The target is a winged helix DNA-binding protein from Nocardia.

Target sequence: MHTNLTESQAAVLAVLEPGGILSIDQLARDAQLTTLRTRSAISALRSRGLVAAGAGTRSSRYQITPRGRGAAHTRARVAR

The binder is a 77-residue minibinder, starting from this sequence: SELILDDGSRVPLTRDGDVYTLRFEKDGVIYTITLKDGVVTIAAENEPNPEVLPFEPSSEAEMRQIMVEAVREVEAQ

This is the structural model for those sequences.
Amino acid sequence: MHTNLTESQAAVLAVLEPGGILSIDQLARDAQLTTLRTRSAISALRSRGLVAAGAGTRSSRYQITPRGRGAAHTRARVAR
Amino acid sequence: SELILDDGSRVPLTRDGDVYTLRFEKDGVIYTITLKDGVVTIAAENEPNPEVLPFEPSSEAEMRQIMVEAVREVEAQ
């Protein structure tokens, strides 16, 4: 119940888990998603507080939050 | 106004208030892509269930980019 992430959302969150502030293009490449799907996943993750926009940047770059790290470490792997 | 696609072609982009709409044809099928209230809808005339994707656009430039990316995705099918 706590982690109802879609596959796209989980993939994007996993790419961000090691840390860093990544652009949509970098996320799409690393998560193997289209840029459109990546933007949509980021929007959903932001609304849940799992991802935040990079502070003070003029370009859209994103980073994982502490709550997002908790979600990424969910002990049960998402079985689908 | 117009969108310039990846191949350099130009497609009319209709704006009515905060609603952006673009229509194009691929393989005899007419697609309508609408961006309204942060939601992109991709509807094919021959398909009953349009694809609906939420976004958090922050500028007109970002909205235009989203529309280009939506066309790109349909054309890649």
């Amino acid at each position: 119940m706590h982690t109802n992430l879609t596959e796209s959302q989980a993939a994007v969150l996993a790419v961000l888990e090691p840390g860093g502030i990544l652009s949509i293009d970098q996320l799409a490449r690393d998560a193997q998603l289209t840029t459109l799907r990546t933007r949509s996943a980021i929007s959903a993750l932001r609304s849940r507080g799992l991802v935040a926009a990079g502070a003070g940047t003029r370009s859209s770059r994103y980073q994982i939050t502490p709550r997002g790290r908790g979600a990424a470490h969910t002990r049960a792997r998402v079985a689908r | 106004s117009e969108l310039i696609l990846d191949d350099g072609s130009r497609v009319p982009l209709t704006r009515d208030g905060d609603v952006y709409t673009l229509r194009f044809e691929k393989d005899g099928v007419i697609y309508t892509i609408t961006l309204k209230d942060g939601v992109v809808t991709i509807a094919a005339e021959n398909e009953p269930n349009p694809e609906v994707l939420p976004f958090e656009p922050s500028s007109e430039a970002e909205m235009r980019q989203i529309m280009v990316e939506a066309v790109r995705e349909v054309e890649a099918q």

The site lies mostly along a target helix, where Leu36 offers a hydrophobic surface among the polar Thr35 and Ser40 and the positively charged Arg37 and Arg39. Thr34 sits in the loop just before it. The starting binder meets this site with its sixth strand, the following loop and its helix. Every structure and binding outcome here comes from computation, and none from experiment. Each candidate makes a change to the working design, the best design up to that point.

## Candidate 1: P54F

Binder Pro54, in the sixth strand, makes a backbone hydrogen bond to target Ser40. Replacing it with phenylalanine is predicted to strengthen binding.

Phe54 keeps the same bond. Elsewhere, binder Ala70 comes to rest against target Leu36, and binder Leu53 loses contact with Ser40. The new ring has no steady target partner, so the benefit may come from freeing the strand of proline's backbone constraint. P54F enters the working design.

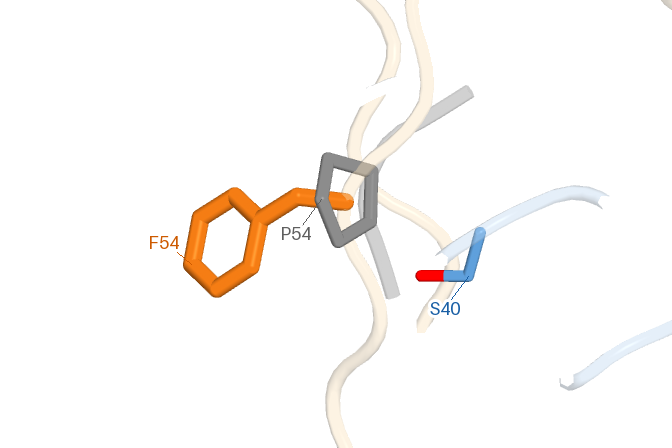
P54F beside target Ser40, with the old side chain in gray, the new one in orange and the target in blue. Here and below, any dashes link polar atoms that lie close in one sampled model; the description keeps to bonds found in a majority of the models.

## Candidate 2: E69S

Glu69, in the binder helix, lies against target Thr35 and Leu36 and forms a salt bridge with Arg39. Serine here is predicted to destabilize the complex.

Ser69 still touches Thr35 and Leu36, and it hydrogen bonds to Thr35 and Arg39. The salt bridge is gone, however, and binder Ile66 no longer rests on Arg39. Hydrogen bonds from a short, neutral side chain apparently do not make up for glutamate's charge and reach. Glu69 stays.

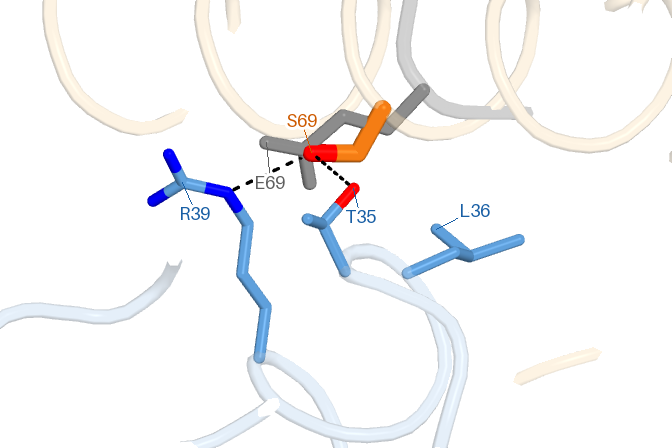
E69S with target Thr35, Leu36 and Arg39.

## Candidate 3: E69N

Asparagine, a shorter and uncharged amide, now takes the place of binder Glu69 opposite target Thr35, Leu36 and Arg39. The change is predicted to weaken binding greatly.

The binder cannot be placed reliably on the target, so no new contacts can be described. Losing the charge pairing with Arg39 probably contributes, though that does not explain why asparagine fares worse than serine. The change is dropped.

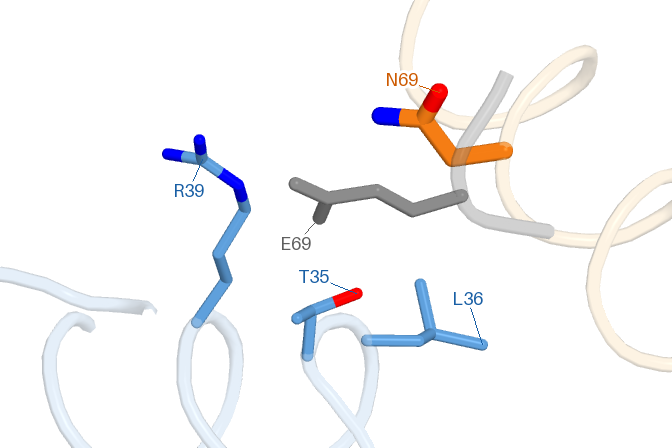
E69N, shown with target Thr35, Leu36 and Arg39.

## Candidate 4: E69P

This candidate puts proline into the binder helix in place of Glu69, the salt bridge partner of target Arg39. It is predicted to destabilize the complex severely.

The modelled arrangement is too uncertain to interpret. On general grounds, proline cannot pair with arginine's charge and lacks the backbone NH that a helix uses for hydrogen bonding, so it may disturb both the contact and the helix. The working design is unchanged.

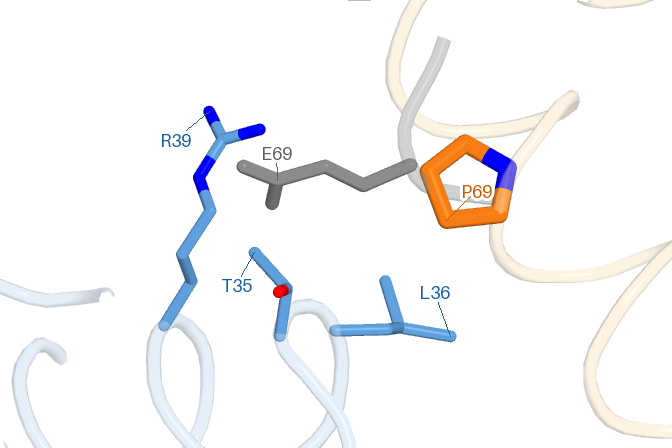
A close view of E69P and target Thr35, Leu36 and Arg39.

## Candidate 5: E56D

In the working design, binder loop residue Glu56 makes a backbone hydrogen bond to target Ser43. Shortening it to aspartate is predicted to stabilize the complex.

Asp56 keeps both that bond and the negative charge, so the contacts do not explain the gain. One possibility is that the shorter, less flexible side chain helps settle the loop. E56D is carried forward with P54F.

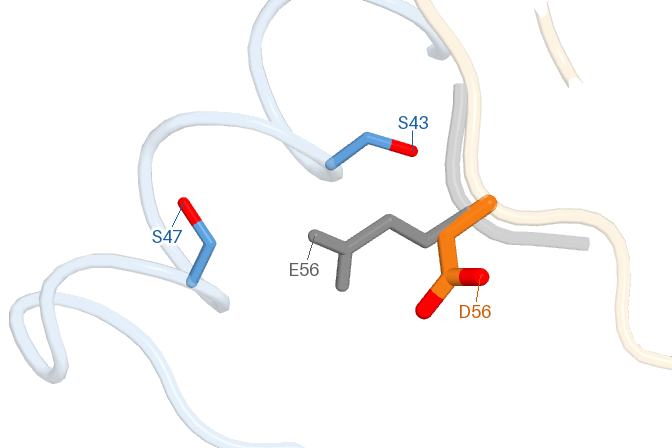
E56D near target Ser43 and Ser47.

## Candidate 6: F54Y

Tyrosine adds a hydroxyl to the ring of binder Phe54, whose link to the target is a backbone hydrogen bond with Ser40. Predicted binding stays about the same.

Tyr54 makes the same bond, and its hydroxyl finds no steady partner on the target. This fits a position that engages through its main chain, where either ring can serve. The working design keeps Phe54.

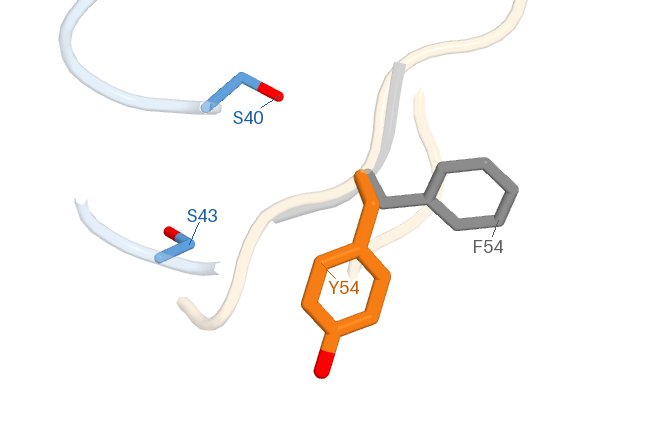
F54Y with target Ser40 and Ser43.

## Candidate 7: M63E

Met63 sits in the binder helix and has no consistent contact with the target. With glutamate in its place, binding is predicted to strengthen.

Glu63 has no consistent target contact either, which suggests an indirect effect. Extra negative charge may suit an arginine-bearing site at a distance, or glutamate may be more favorable at this spot on the helix. M63E joins the working design, now P54F+E56D+M63E.

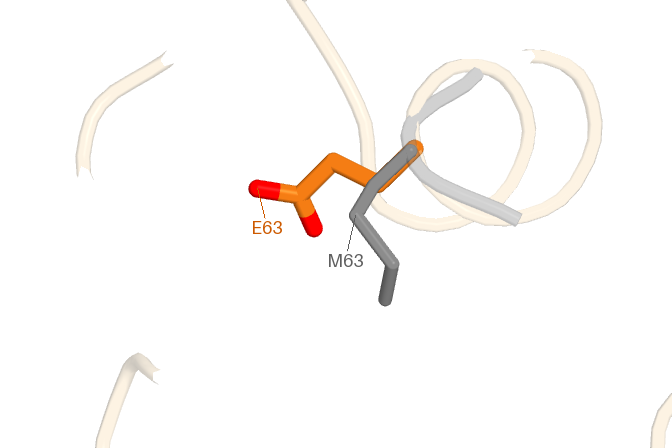
M63E, with no target residue near enough to draw.

## Candidate 8: A70T

The methyl group of Ala70, in the binder helix, sits against target Leu36. Exchanging alanine for threonine is predicted to destabilize the complex substantially.

Thr70 only grazes Leu36. Binder Leu53 gains contact with target Ser40, but binder Asp56 loses its bond to Ser43, Ile66 leaves Arg39, and Glu69 leaves Thr35. The likely reading is that a larger, branched side chain does not fit here and shifts the binder across the site. Ala70 is retained.

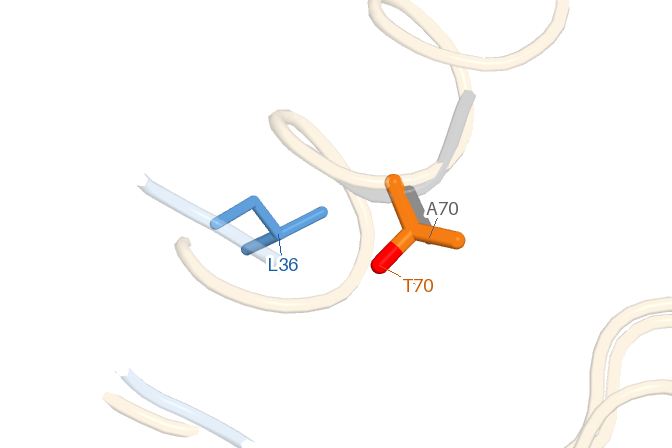
A70T and target Leu36, with the old binder laid onto the new pose.

## Candidate 9: E69Q

Glutamine matches the length of binder Glu69, which touches target Thr35 and Leu36 and pairs with Arg39, but carries no charge. This substitution is predicted to weaken binding sharply.

No dependable bound arrangement emerges. Because the two side chains are so alike in shape, the result points to the negative charge facing Arg39 as an important part of what glutamate provides. The change is not kept.

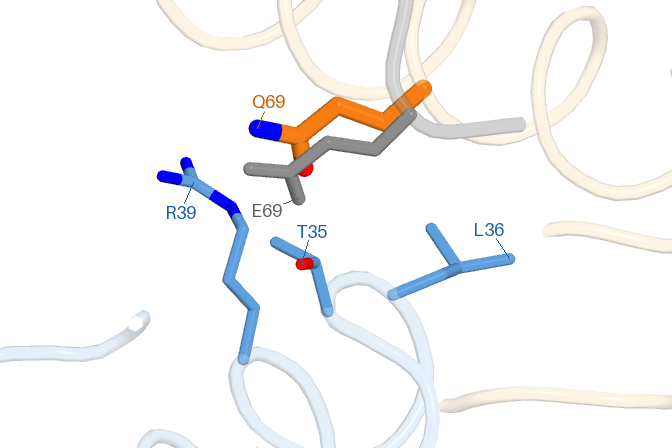
E69Q alongside target Thr35, Leu36 and Arg39.

## Candidate 10: F55Q

From the binder loop, Phe55 lays its ring across target Leu36, Arg39 and Ser40. Glutamine at this position is predicted to destabilize the complex by a large margin.

Gln55 still touches Leu36 and Arg39, and it hydrogen bonds to Arg39 and the Leu36 backbone. Binder Leu53 picks up target Ser40, while binder Asp56, Ala70 and Arg72 lose their respective contacts with target Ser43, Leu36 and Thr35. The phenyl ring seems to seat the binder through a close hydrophobic fit that the new hydrogen bonds cannot replace. Phe55 stays.

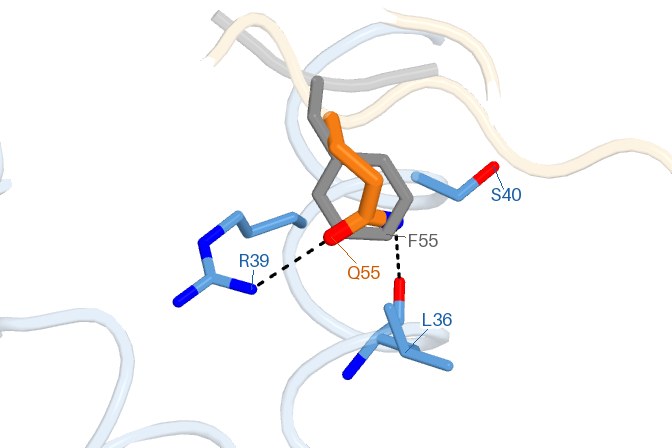
F55Q with target Leu36, Arg39 and Ser40, the old binder superimposed on the new pose.

## Candidate 11: I66Y

Ile66, in the binder helix, leans on target Arg39. Binding is predicted to weaken greatly when it becomes tyrosine.

The binder's position is now uncertain, so the cause cannot be read from contacts. A long aromatic side chain may crowd the space around Arg39, which binder Phe55 and Glu69 also use. The working design keeps Ile66.

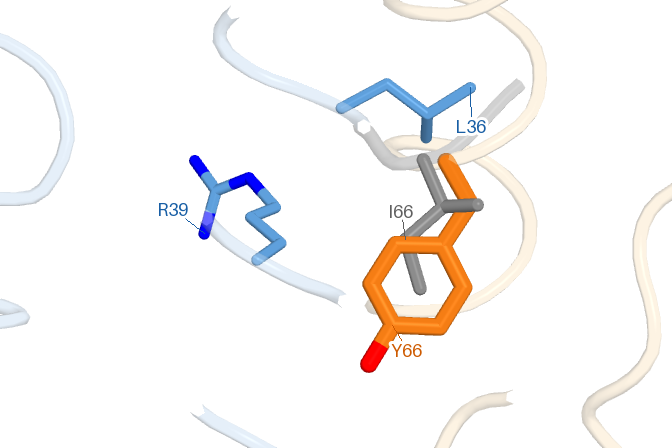
I66Y near target Leu36 and Arg39.

## Candidate 12: E69D

Aspartate keeps the charge of binder Glu69 but is a methylene shorter, at a position that meets target Thr35, Leu36 and Arg39. The change is predicted to weaken binding.

Asp69 holds on to the Arg39 salt bridge and the Leu36 contact but no longer touches Thr35. Charge alone therefore seems insufficient. Taken with the neutral replacements, this suggests that the position needs glutamate's length as well, and Glu69 remains.

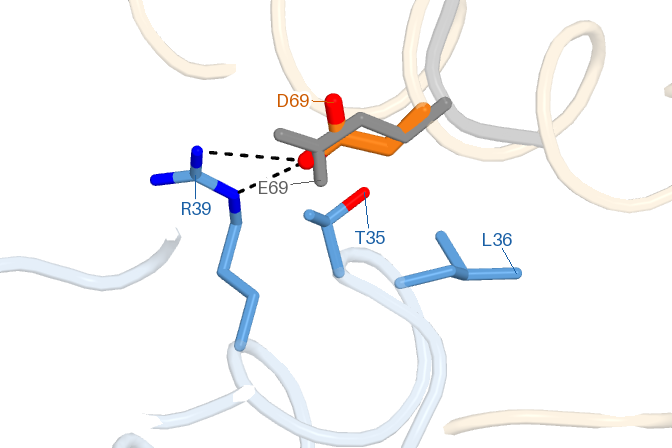
E69D facing target Thr35, Leu36 and Arg39.

## Candidate 13: F55W

Tryptophan brings a larger aromatic group to the spot where binder Phe55 covers target Leu36, Arg39 and Ser40. It is predicted to destabilize the complex.

Trp55 rests only on Arg39. Binder Glu69 and Ala70 also lose touch with target Leu36, which now meets binder Val40, and the hydrogen bond to target Thr35 passes from binder Arg72 to Glu69. The penalty is smaller than with glutamine, so aromatic character probably helps, but the indole appears too large to reproduce phenylalanine's fit. The change is discarded.

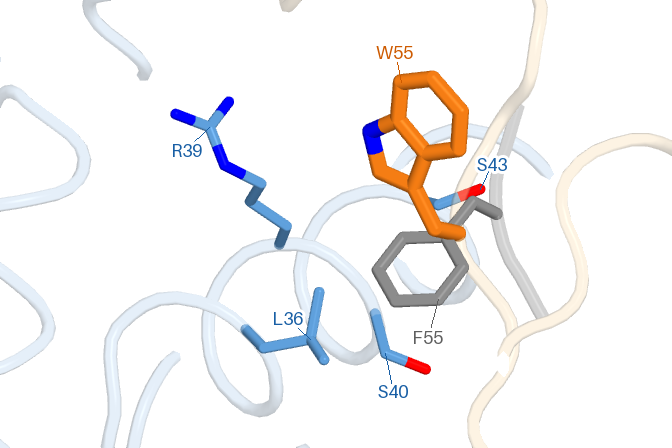
F55W among target Leu36, Arg39, Ser40 and Ser43.

## Candidate 14: F54Y

Tyrosine again replaces binder Phe54, with its backbone hydrogen bond to target Ser40, this time in a design containing M63E. The predicted stability of the complex is essentially unchanged.

The Ser40 bond persists with Tyr54, and the hydroxyl again appears to add nothing at the interface. Phe54 remains in place.

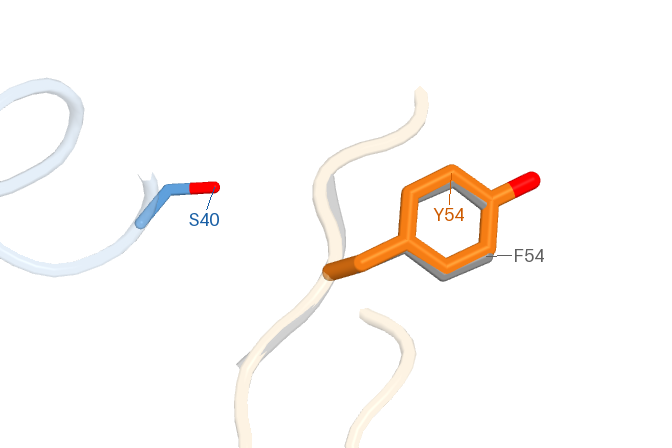
F54Y next to target Ser40.

## Candidate 15: L53F

Leu53, in the binder's sixth strand, lies against target Leu36 and Arg37. Phenylalanine here is predicted to strengthen binding.

Phe53 preserves those contacts and also reaches target Ser40. Its broad, flat ring probably covers this face of the target helix more fully than leucine does, and it costs no contacts elsewhere. L53F is added to the working design.

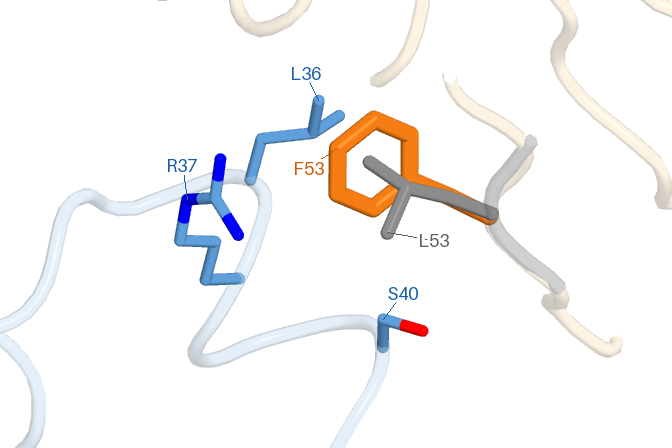
L53F against target Leu36, Arg37 and Ser40.

## Candidate 16: S58L

Ser58 lies in the binder loop before the helix, without a lasting target contact. Changing it to leucine is predicted to destabilize the complex severely.

Leu58 makes no lasting target contact either, yet the interface shifts. Binder Asp56 settles against target Ser43, and target Leu36 gains binder Ile66 while losing Ala70. These contacts do not clearly account for so large a penalty. Serine often caps the start of a helix, so leucine may alter how the loop positions this one. Ser58 is kept.

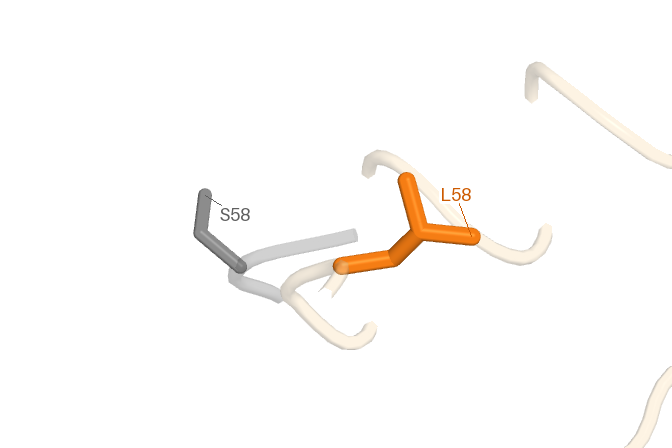
S58L, with the old binder overlaid on the new pose and no target residue close enough to show.

## The final design

The best design is candidate 15, which carries L53F+P54F+E56D+M63E. Together these changes are predicted to strengthen binding greatly over the start, and the interface is modelled with confidence.

Final sequence: SELILDDGSRVPLTRDGDVYTLRFEKDGVIYTITLKDGVVTIAAENEPNPEVFFFDPSSEAEERQIMVEAVREVEAQ

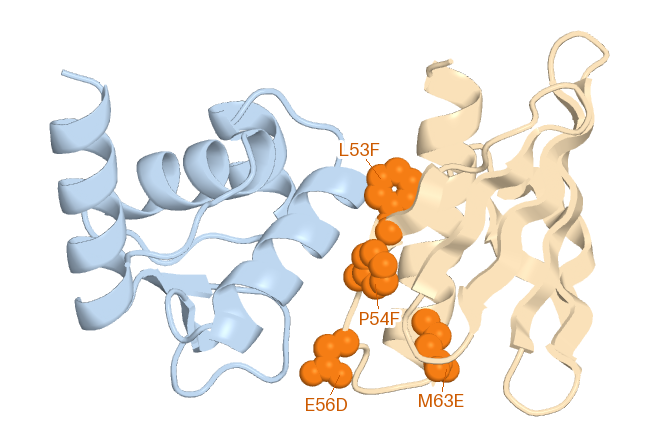
The whole final complex, with the target in pale blue, the binder in pale orange and the side chains that differ from the start as orange spheres.

## What this target wants from a binder

The predictions favor a snug hydrophobic cover over target Leu36, bordered by acidic residues that pair with the target's arginines. Binder Phe53, Phe55 and the small Ala70 supply the cover. Target Arg39 takes salt bridges from binder Glu62 and Glu69, with Ile66 alongside, and position 69 appears to need both the charge and the length of glutamate. Target Arg37 pairs with binder Glu51 and Glu73, while binder Arg72 and Glu73 hydrogen bond to target Thr35 and Thr34, respectively. Positions 51, 62, 72 and 73 are never varied, so their importance is inferred from contacts alone.

Binder positions 54 and 56 make backbone hydrogen bonds to target Ser40 and Ser43. Phenylalanine or tyrosine is favored over proline at 54, and aspartate over glutamate at 56. Away from direct contact, the predictions favor Glu63 over methionine and Ser58 over leucine. At the interface, they argue against neutralizing or shortening Glu69, replacing Phe55 with a polar or larger residue, and adding bulk at Ile66 or Ala70.